Nanobody design against a pomegranate DUF4219 domain-containing protein

The surface this nanobody covers lies mainly near the C-terminal end of the target, a DUF4219 domain-containing protein from Punica granatum. It takes in the end of one helix, a short loop, the following helix and an acidic tail. None of these binders has been made or tested, and all structures and binding outcomes are computed.

Target sequence: MEAGSSSFPSMAPPMFDGENYQAWVVKMIAYMEGCDLWEVLENDYEVAPLHENPTMNQIKYYKEMTTRKAKVKSCLFATVSPTIFTRIMRYGSAKAIWDFLKSEYEID

Starting nanobody: DVQLQASGGGSVQAGGSLRLSCVASQNIDTDAPMGWYRQVPGSQRERVALIVSGKTRYAGSVEGRFTISRDNAKNSIYLQMNNLKPEDSAVYYCRAIIDDFYWGQGTQVTVSS

Folding the sequences together gives this model.
Amino acid sequence: MEAGSSSFPSMAPPMFDGENYQAWVVKMIAYMEGCDLWEVLENDYEVAPLHENPTMNQIKYYKEMTTRKAKVKSCLFATVSPTIFTRIMRYGSAKAIWDFLKSEYEID
Amino acid sequence: DVQLQASGGGSVQAGGSLRLSCVASQNIDTDAPMGWYRQVPGSQRERVALIVSGKTRYAGSVEGRFTISRDNAKNSIYLQMNNLKPEDSAVYYCRAIIDDFYWGQGTQVTVSS
Repeated sequence: MEAGSSSFPSMAPPMFDGENYQAWVVKMIAYMEGCDLWEVLENDYEVAPLHENPTMNQIKYYKEMTTRKAKVKSCLFATVSPTIFTRIMRYGSAKAIWDFLKSEYEID
Repeated sequence: DVQLQASGGGSVQAGGSLRLSCVASQNIDTDAPMGWYRQVPGSQRERVALIVSGKTRYAGSVEGRFTISRDNAKNSIYLQMNNLKPEDSAVYYCRAIIDDFYWGQGTQVTVSS
């Protein structure tokens, strides 16, 4: 299995099996910051739909911002255990997944 | 698409009580996280109370005074706010995480000394 060109950081994202959320969340935030993706979760930004006749810059910005959201969602899907995945697979956004995990697994 | 309708805000004297209600436009799974947040101008929204999978959690500043509850038959959550203090004055929002996250409209709570 070929390791692709890595982004910074070069390490794999931290895996979460439902145990020790506090340690996992710190590592995942650091990972996302290192990949320049933490903004997706921190700022809860929305990407407005393109209007008719968008400029080249508007198209580029839209694709960039939606791709960053998709990368975070894909990362969260890939890093949780199969049991957790079955609970989150229906969510449409990375932010919803992130907030669900916080709500469910943050210390009681 | 789910809509959340929050209500029950108002003005009260310190020490008073209010009950906020939030009604969802459709049935929501009983294990979907739902909660109340509040915001004062110039600050981020803060989570006040959360109900998920039969468990409740509260911000330390409101624990013992606020109670979140859920009525699944009415697709509603409530926030009973007792012994209100001026620092509880804020716009209160309900939130649900279903197939995505959803916010209700804000309802103003004003507590005078």

Numbering is sequential along each chain and follows no antibody scheme. In the starting model, the binder's CDR3 lies against target residues from Y91 to F100, its CDR1 meets target R90, F100 and S103, and its CDR2 reaches target S103, E104 and D108. Each trial makes one substitution in the working design, the best binder so far, which at first is the starting nanobody.

Trial 1. The I98A variant is predicted to bind more weakly than the working design. Binder I98, in CDR3, only grazes target R90 and Y91, yet with alanine there the complex cannot be modelled with confidence. Such light contact does not explain the loss, though the isoleucine may help shape the loop. I98 stays.

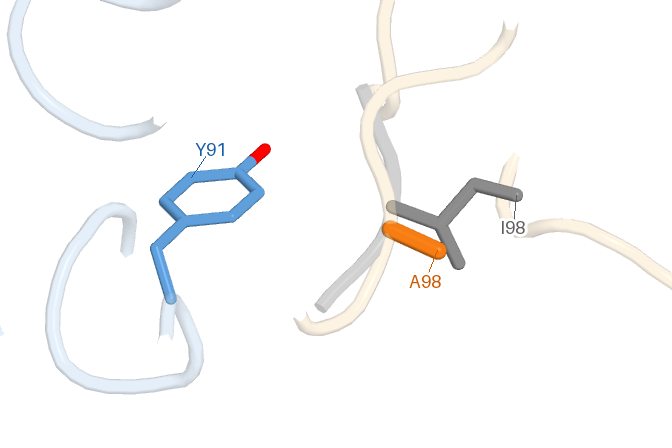
I98A near target Y91, with the old side chain in gray, the new one in orange and the target's residues in blue. The close-ups each come from a single predicted structure, whose polar contacts are dashed; the text goes by what most predictions agree on, which may be fewer bonds.

Trial 2. V52I produces weaker predicted binding. Binder V52, in CDR2, sits just within reach of target S103 and E104, and the isoleucine variant has no reliable placement on the target. There may be too little room beside the helix for an extra carbon, so valine is kept.

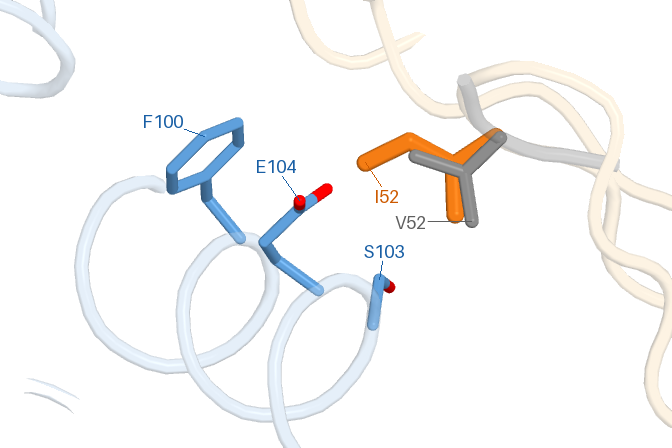
V52I beside target F100, S103 and E104.

Trial 3. In modelled complexes, the F101V variant binds more favorably than the working design. The CDR3 phenylalanine rests against target D44, K95 and A96; valine keeps the last two and leaves D44. Elsewhere, binder S53 gains a hydrogen bond to target R87. A compact hydrophobic group may let the whole binder seat better than the ring does. F101V is carried forward.

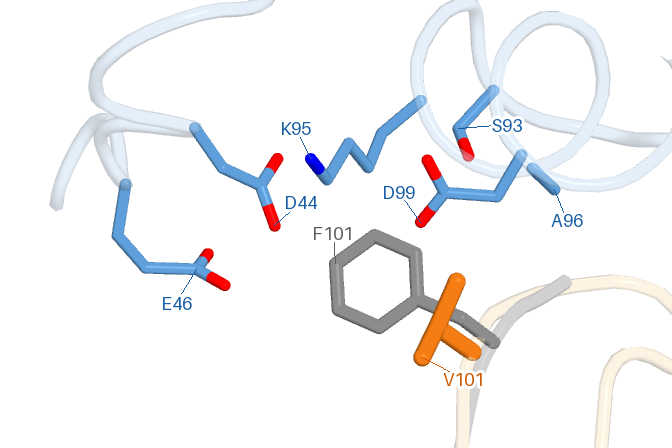
F101V among target D44, K95, A96 and nearby residues.

Trial 4. Set against the working design, the I98V variant has inferior predicted binding. Isoleucine brushes target Y91, and valine brushes both R90 and Y91, so little changes locally. Over in CDR2, however, binder S53 loses its hydrogen bonds to target R87 and E104. Both shorter side chains tried here fare worse, which suggests that isoleucine helps position the binder. It is retained.

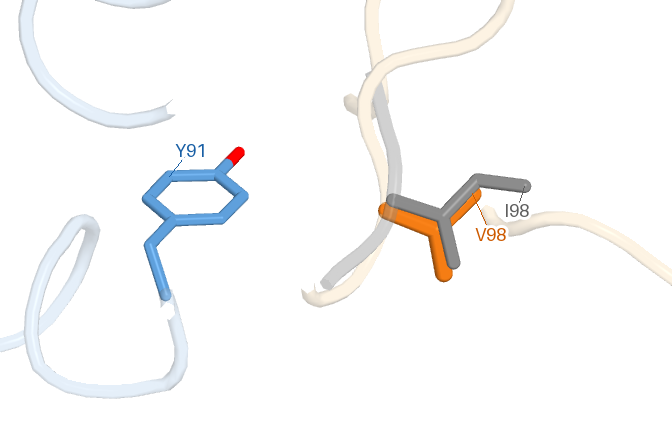
I98V next to target Y91.

Trial 5. The calculations indicate that R95M is roughly neutral toward complex formation. Binder R95, in CDR3, lies against target D99 and forms a salt bridge with it. Uncharged methionine cannot form that bridge, and the binder takes up a different pose in which M95 touches target V26. The tie therefore says little about whether the original pose can do without arginine. The working design is unchanged.

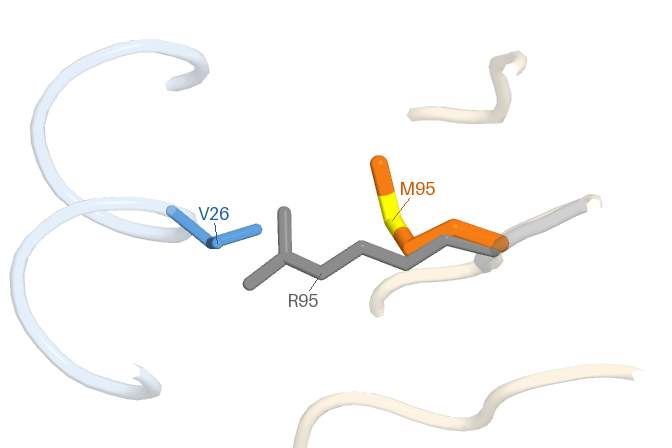
R95M near target V26, with the old binder laid onto the new pose.

Trial 6. The S53W variant is expected to bind far more weakly than the working design. Binder S53 hydrogen bonds to target R87 and E104, and with tryptophan no dependable pose emerges. The large ring probably cannot fit where a small hydroxyl group serves two charged partners. Serine stays.

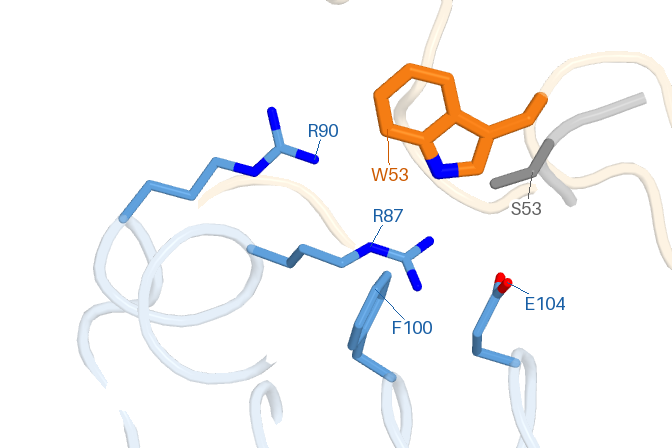
S53W with target R87, R90, F100 and E104.

Trial 7. L50K produces much weaker predicted binding. The CDR2 leucine packs against target S103, whereas the lysine variant cannot be placed with confidence. A likely reason is that this close contact would shield lysine's charge from water without giving it a partner. Leucine is kept.

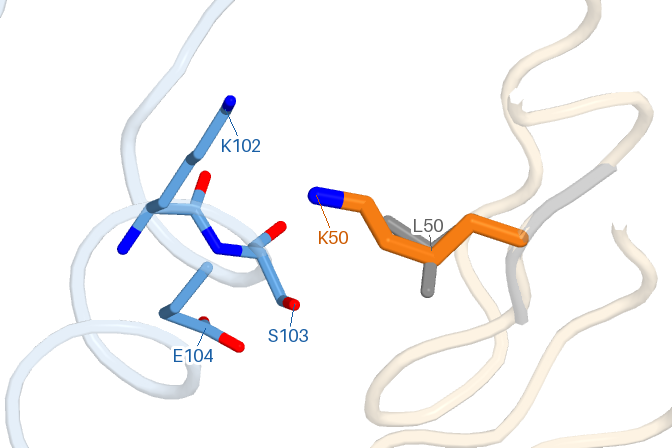
L50K near target K102, S103 and E104, with the variant laid onto the earlier design's pose.

Trial 8. In the models, the A32D variant binds far more favorably than the working design. Binder A32, in CDR1, has no consistent contact with the target, while aspartate forms a salt bridge with target R90. Binder D29 loses its own bridge to that arginine, so R90 in effect changes partners. The size of the gain suggests that position 32 presents a carboxylate at a better distance or angle. A32D joins F101V in the working design.

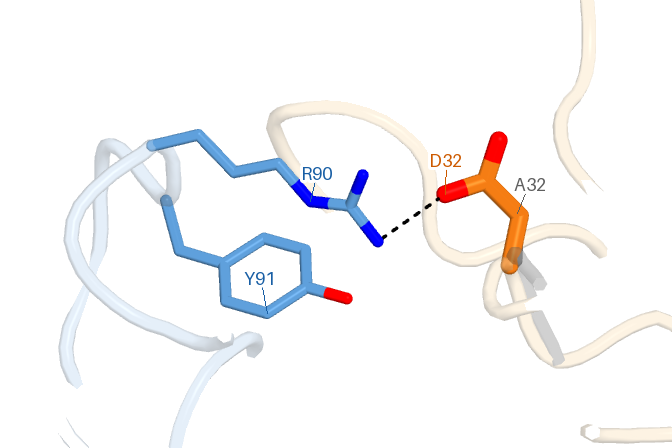
A32D beside target R90 and Y91.

Trial 9. When the D99S variant is compared with the working design, its predicted binding is about the same. Binder D99, in CDR3, makes a backbone-to-backbone hydrogen bond with target G92, and serine preserves it. Because that bond uses main-chain atoms, the side-chain charge seems dispensable. The substitution is not adopted.

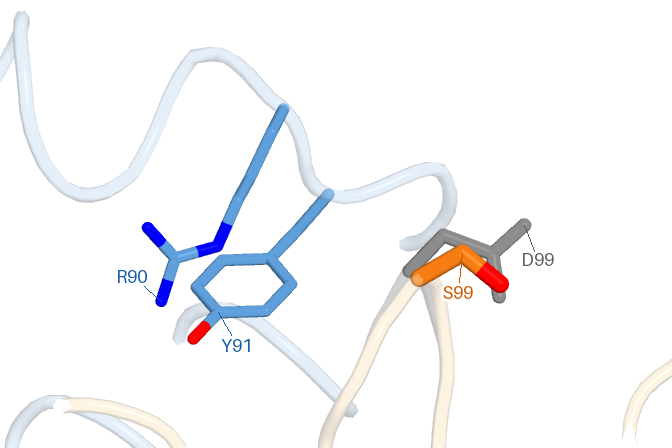
D99S near target R90 and Y91.

Trial 10. The calculations indicate that R95Q strongly disfavors complex formation. Glutamine is polar but cannot replace arginine's salt bridge with target D99, and the variant has no trustworthy pose. Neither neutral replacement clearly preserves the original arrangement, which suggests that this charge pair anchors it. Binder R95 stays.

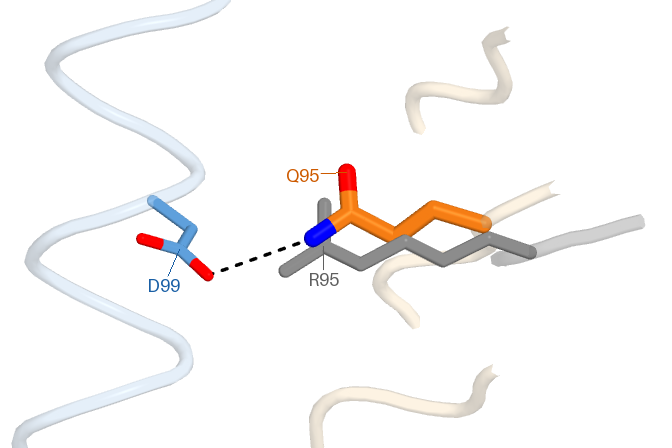
R95Q and target D99.

Trial 11. The K55R variant and the working design are predicted to bind about equally. The CDR2 lysine makes no lasting target contact, while arginine forms a salt bridge with target E104 and a hydrogen bond to its backbone. These additions bring no clear benefit, perhaps because they only repay the cost of immobilizing a flexible side chain and displacing water. Lysine remains.

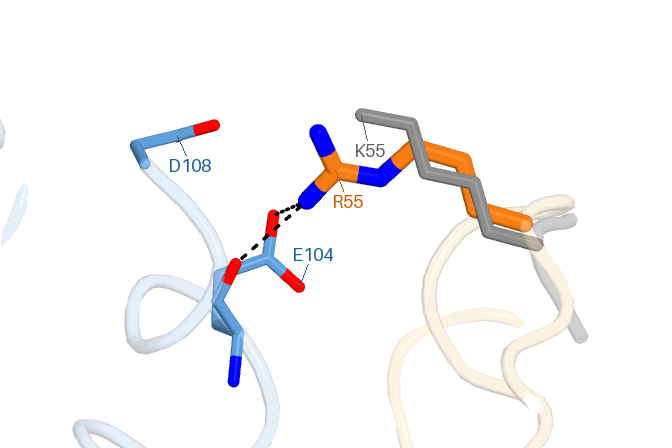
K55R with target E104 and D108.

Trial 12. D99E leaves predicted binding essentially unaltered. Glutamate carries the same charge one carbon farther out, and the binder's main-chain hydrogen bond to target G92 persists. The extra reach finds no new partner, and the working design keeps aspartate.

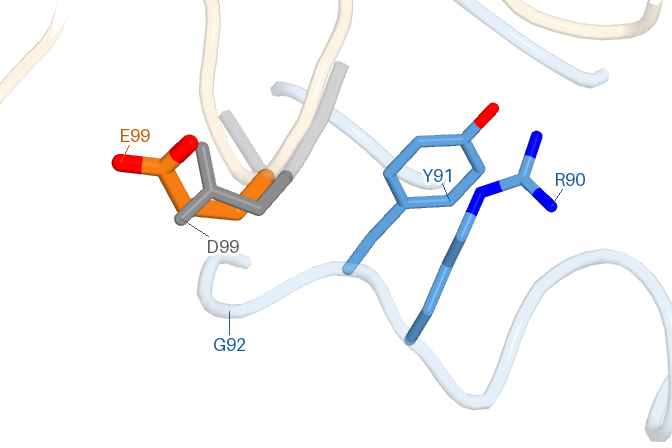
D99E alongside target R90, Y91 and G92.

Trial 13. In modelled complexes, the P33Y variant binds much less favorably than the working design. The CDR1 proline rests on target F100 and S103. Tyrosine keeps both, adds packing against target E104 and hydrogen bonds to target R87 and E104. Binder R95 also gains a hydrogen bond to target S103, and binder V101 meets target D99. However, binder S53 loses its bonds to R87 and E104, so the ring appears to take over the serine's partners and shift the fit. Proline is kept.

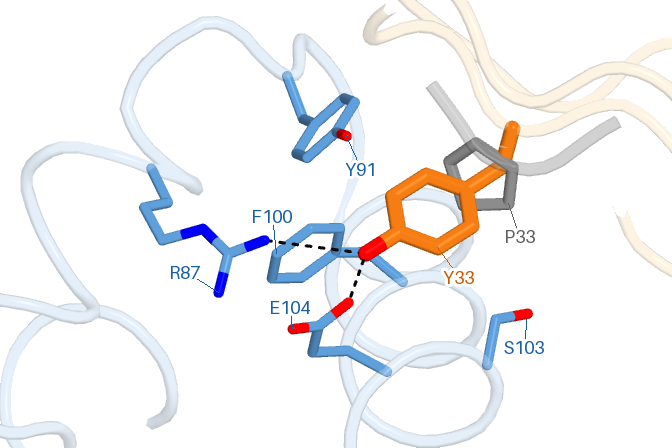
P33Y among target R87, Y91, F100, S103 and E104.

Trial 14. Set against the working design, the P33A variant is about level in predicted binding. Alanine gives up proline's packing against target F100 and only skims target S103, but binder I97 picks up contact with F100, which may compensate. Position 33 seems to tolerate a smaller side chain much better than a larger one. Proline remains.

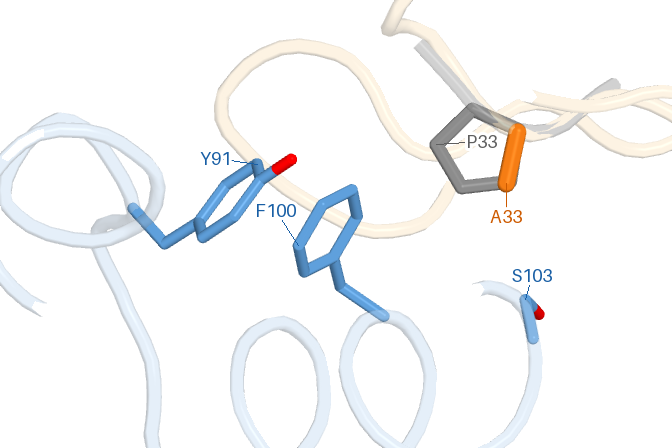
P33A near target Y91, F100 and S103.

Trial 15. The calculations indicate that R57Y disfavors complex formation. Binder R57, in CDR2, pairs with target D108 in the starting model but has no stable contact in the working design. Tyrosine lies against target I107 and hydrogen bonds to D108, and binder K55 gains a salt bridge with D108. These new contacts do not explain the decline, though a rigid, neutral ring may suit the acidic tail poorly. The substitution is dropped.

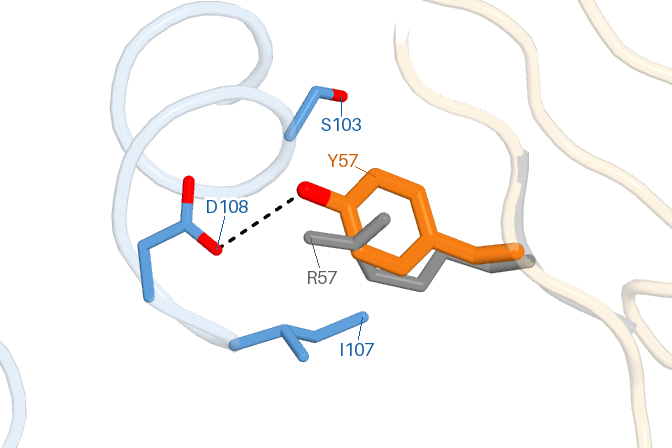
R57Y with target S103, I107 and D108.

Trial 16. The D99R variant is expected to bind about as well as the working design. Even with the charge reversed, the binder's backbone hydrogen bond to target G92 holds. Serine, glutamate and arginine all behave like aspartate here, pointing to a position that contributes through its main chain. Binder D99 stays.

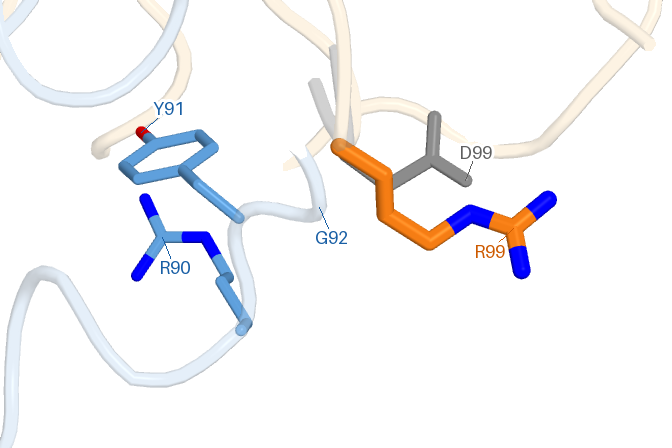
D99R beside target R90, Y91 and G92.

Trial 17. S53R produces weaker predicted binding. In place of serine's hydrogen bonds to target R87 and E104, arginine forms a salt bridge with E104 but also presses against R87, bringing two positive charges together. Repulsion and crowding probably outweigh the bridge. With tryptophan also doing poorly, the site seems to favor a small residue, and serine is retained.

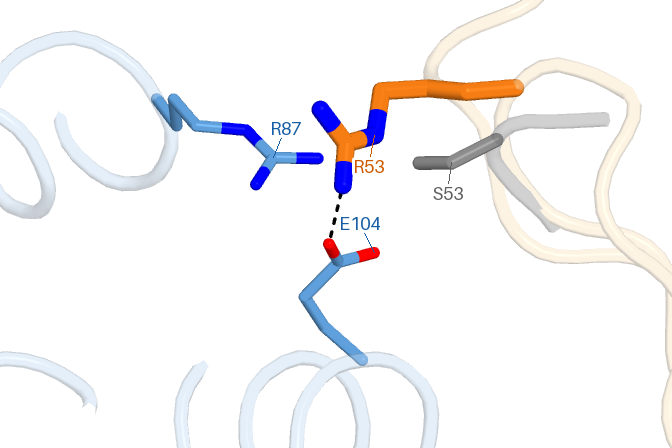
S53R with target R87 and E104.

Trial 18. In the models, the R57K variant binds more favorably than the working design. Where arginine has no persistent contact, lysine hydrogen bonds to the backbone of target S103 and E106 and lies against target D108. Binder V52 also settles against S103. Lysine's compact ammonium group may fit the backbone carbonyls at the end of the helix better than either arginine's broad tip or tyrosine's ring. R57K is carried forward.

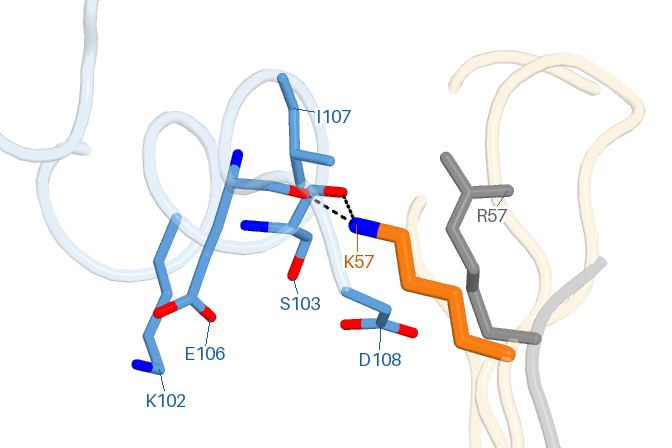
R57K among target K102, S103, E106, I107 and D108.

The best design overall combines A32D, R57K and F101V. It is predicted to bind far better than the starting nanobody, and its interface is modelled with confidence.

Final nanobody: DVQLQASGGGSVQAGGSLRLSCVASQNIDTDDPMGWYRQVPGSQRERVALIVSGKTKYAGSVEGRFTISRDNAKNSIYLQMNNLKPEDSAVYYCRAIIDDVYWGQGTQVTVSS

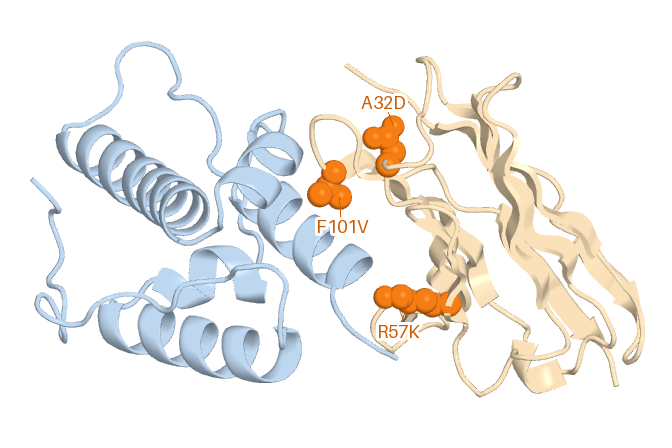
The whole final complex, with the target in pale blue, the binder in pale orange and the side chains that differ from the start as orange spheres.

On this target, the predictions favor well-placed charges around a closely fitting center. In CDR1, binder D32 pairs with target R90, the largest single gain, and the final model also pairs binder D31 with target R87. In CDR3, binder R95 appears to hold the pose through target D99. In CDR2, lysine is the preferred residue of those tried at 57, where it meets the target backbone at S103 and E106.

Between these points, the models favor modest side chains: binder L50 and V52 against target S103, proline or alanine at 33, and serine at 53 bonding to target E104. Along CDR3, they favor valine at 101 against target K95 and A96, and isoleucine at 98. Binder I97 rests on target Y91, A96 and D99, and binder D100 bonds to target S93, though neither position is varied. Binder position 99 accepts varied side chains while its backbone bonds to target G92, and position 55 takes lysine or arginine.

The predictions argue against aromatic rings at binder positions 33, 53, 57 and 101, extra bulk at 52, lysine at 50, arginine at 53, a shorter side chain at 98 and loss of the charge at 95. Added contacts alone are a poor guide, since several variants gain them with no improvement in predicted binding.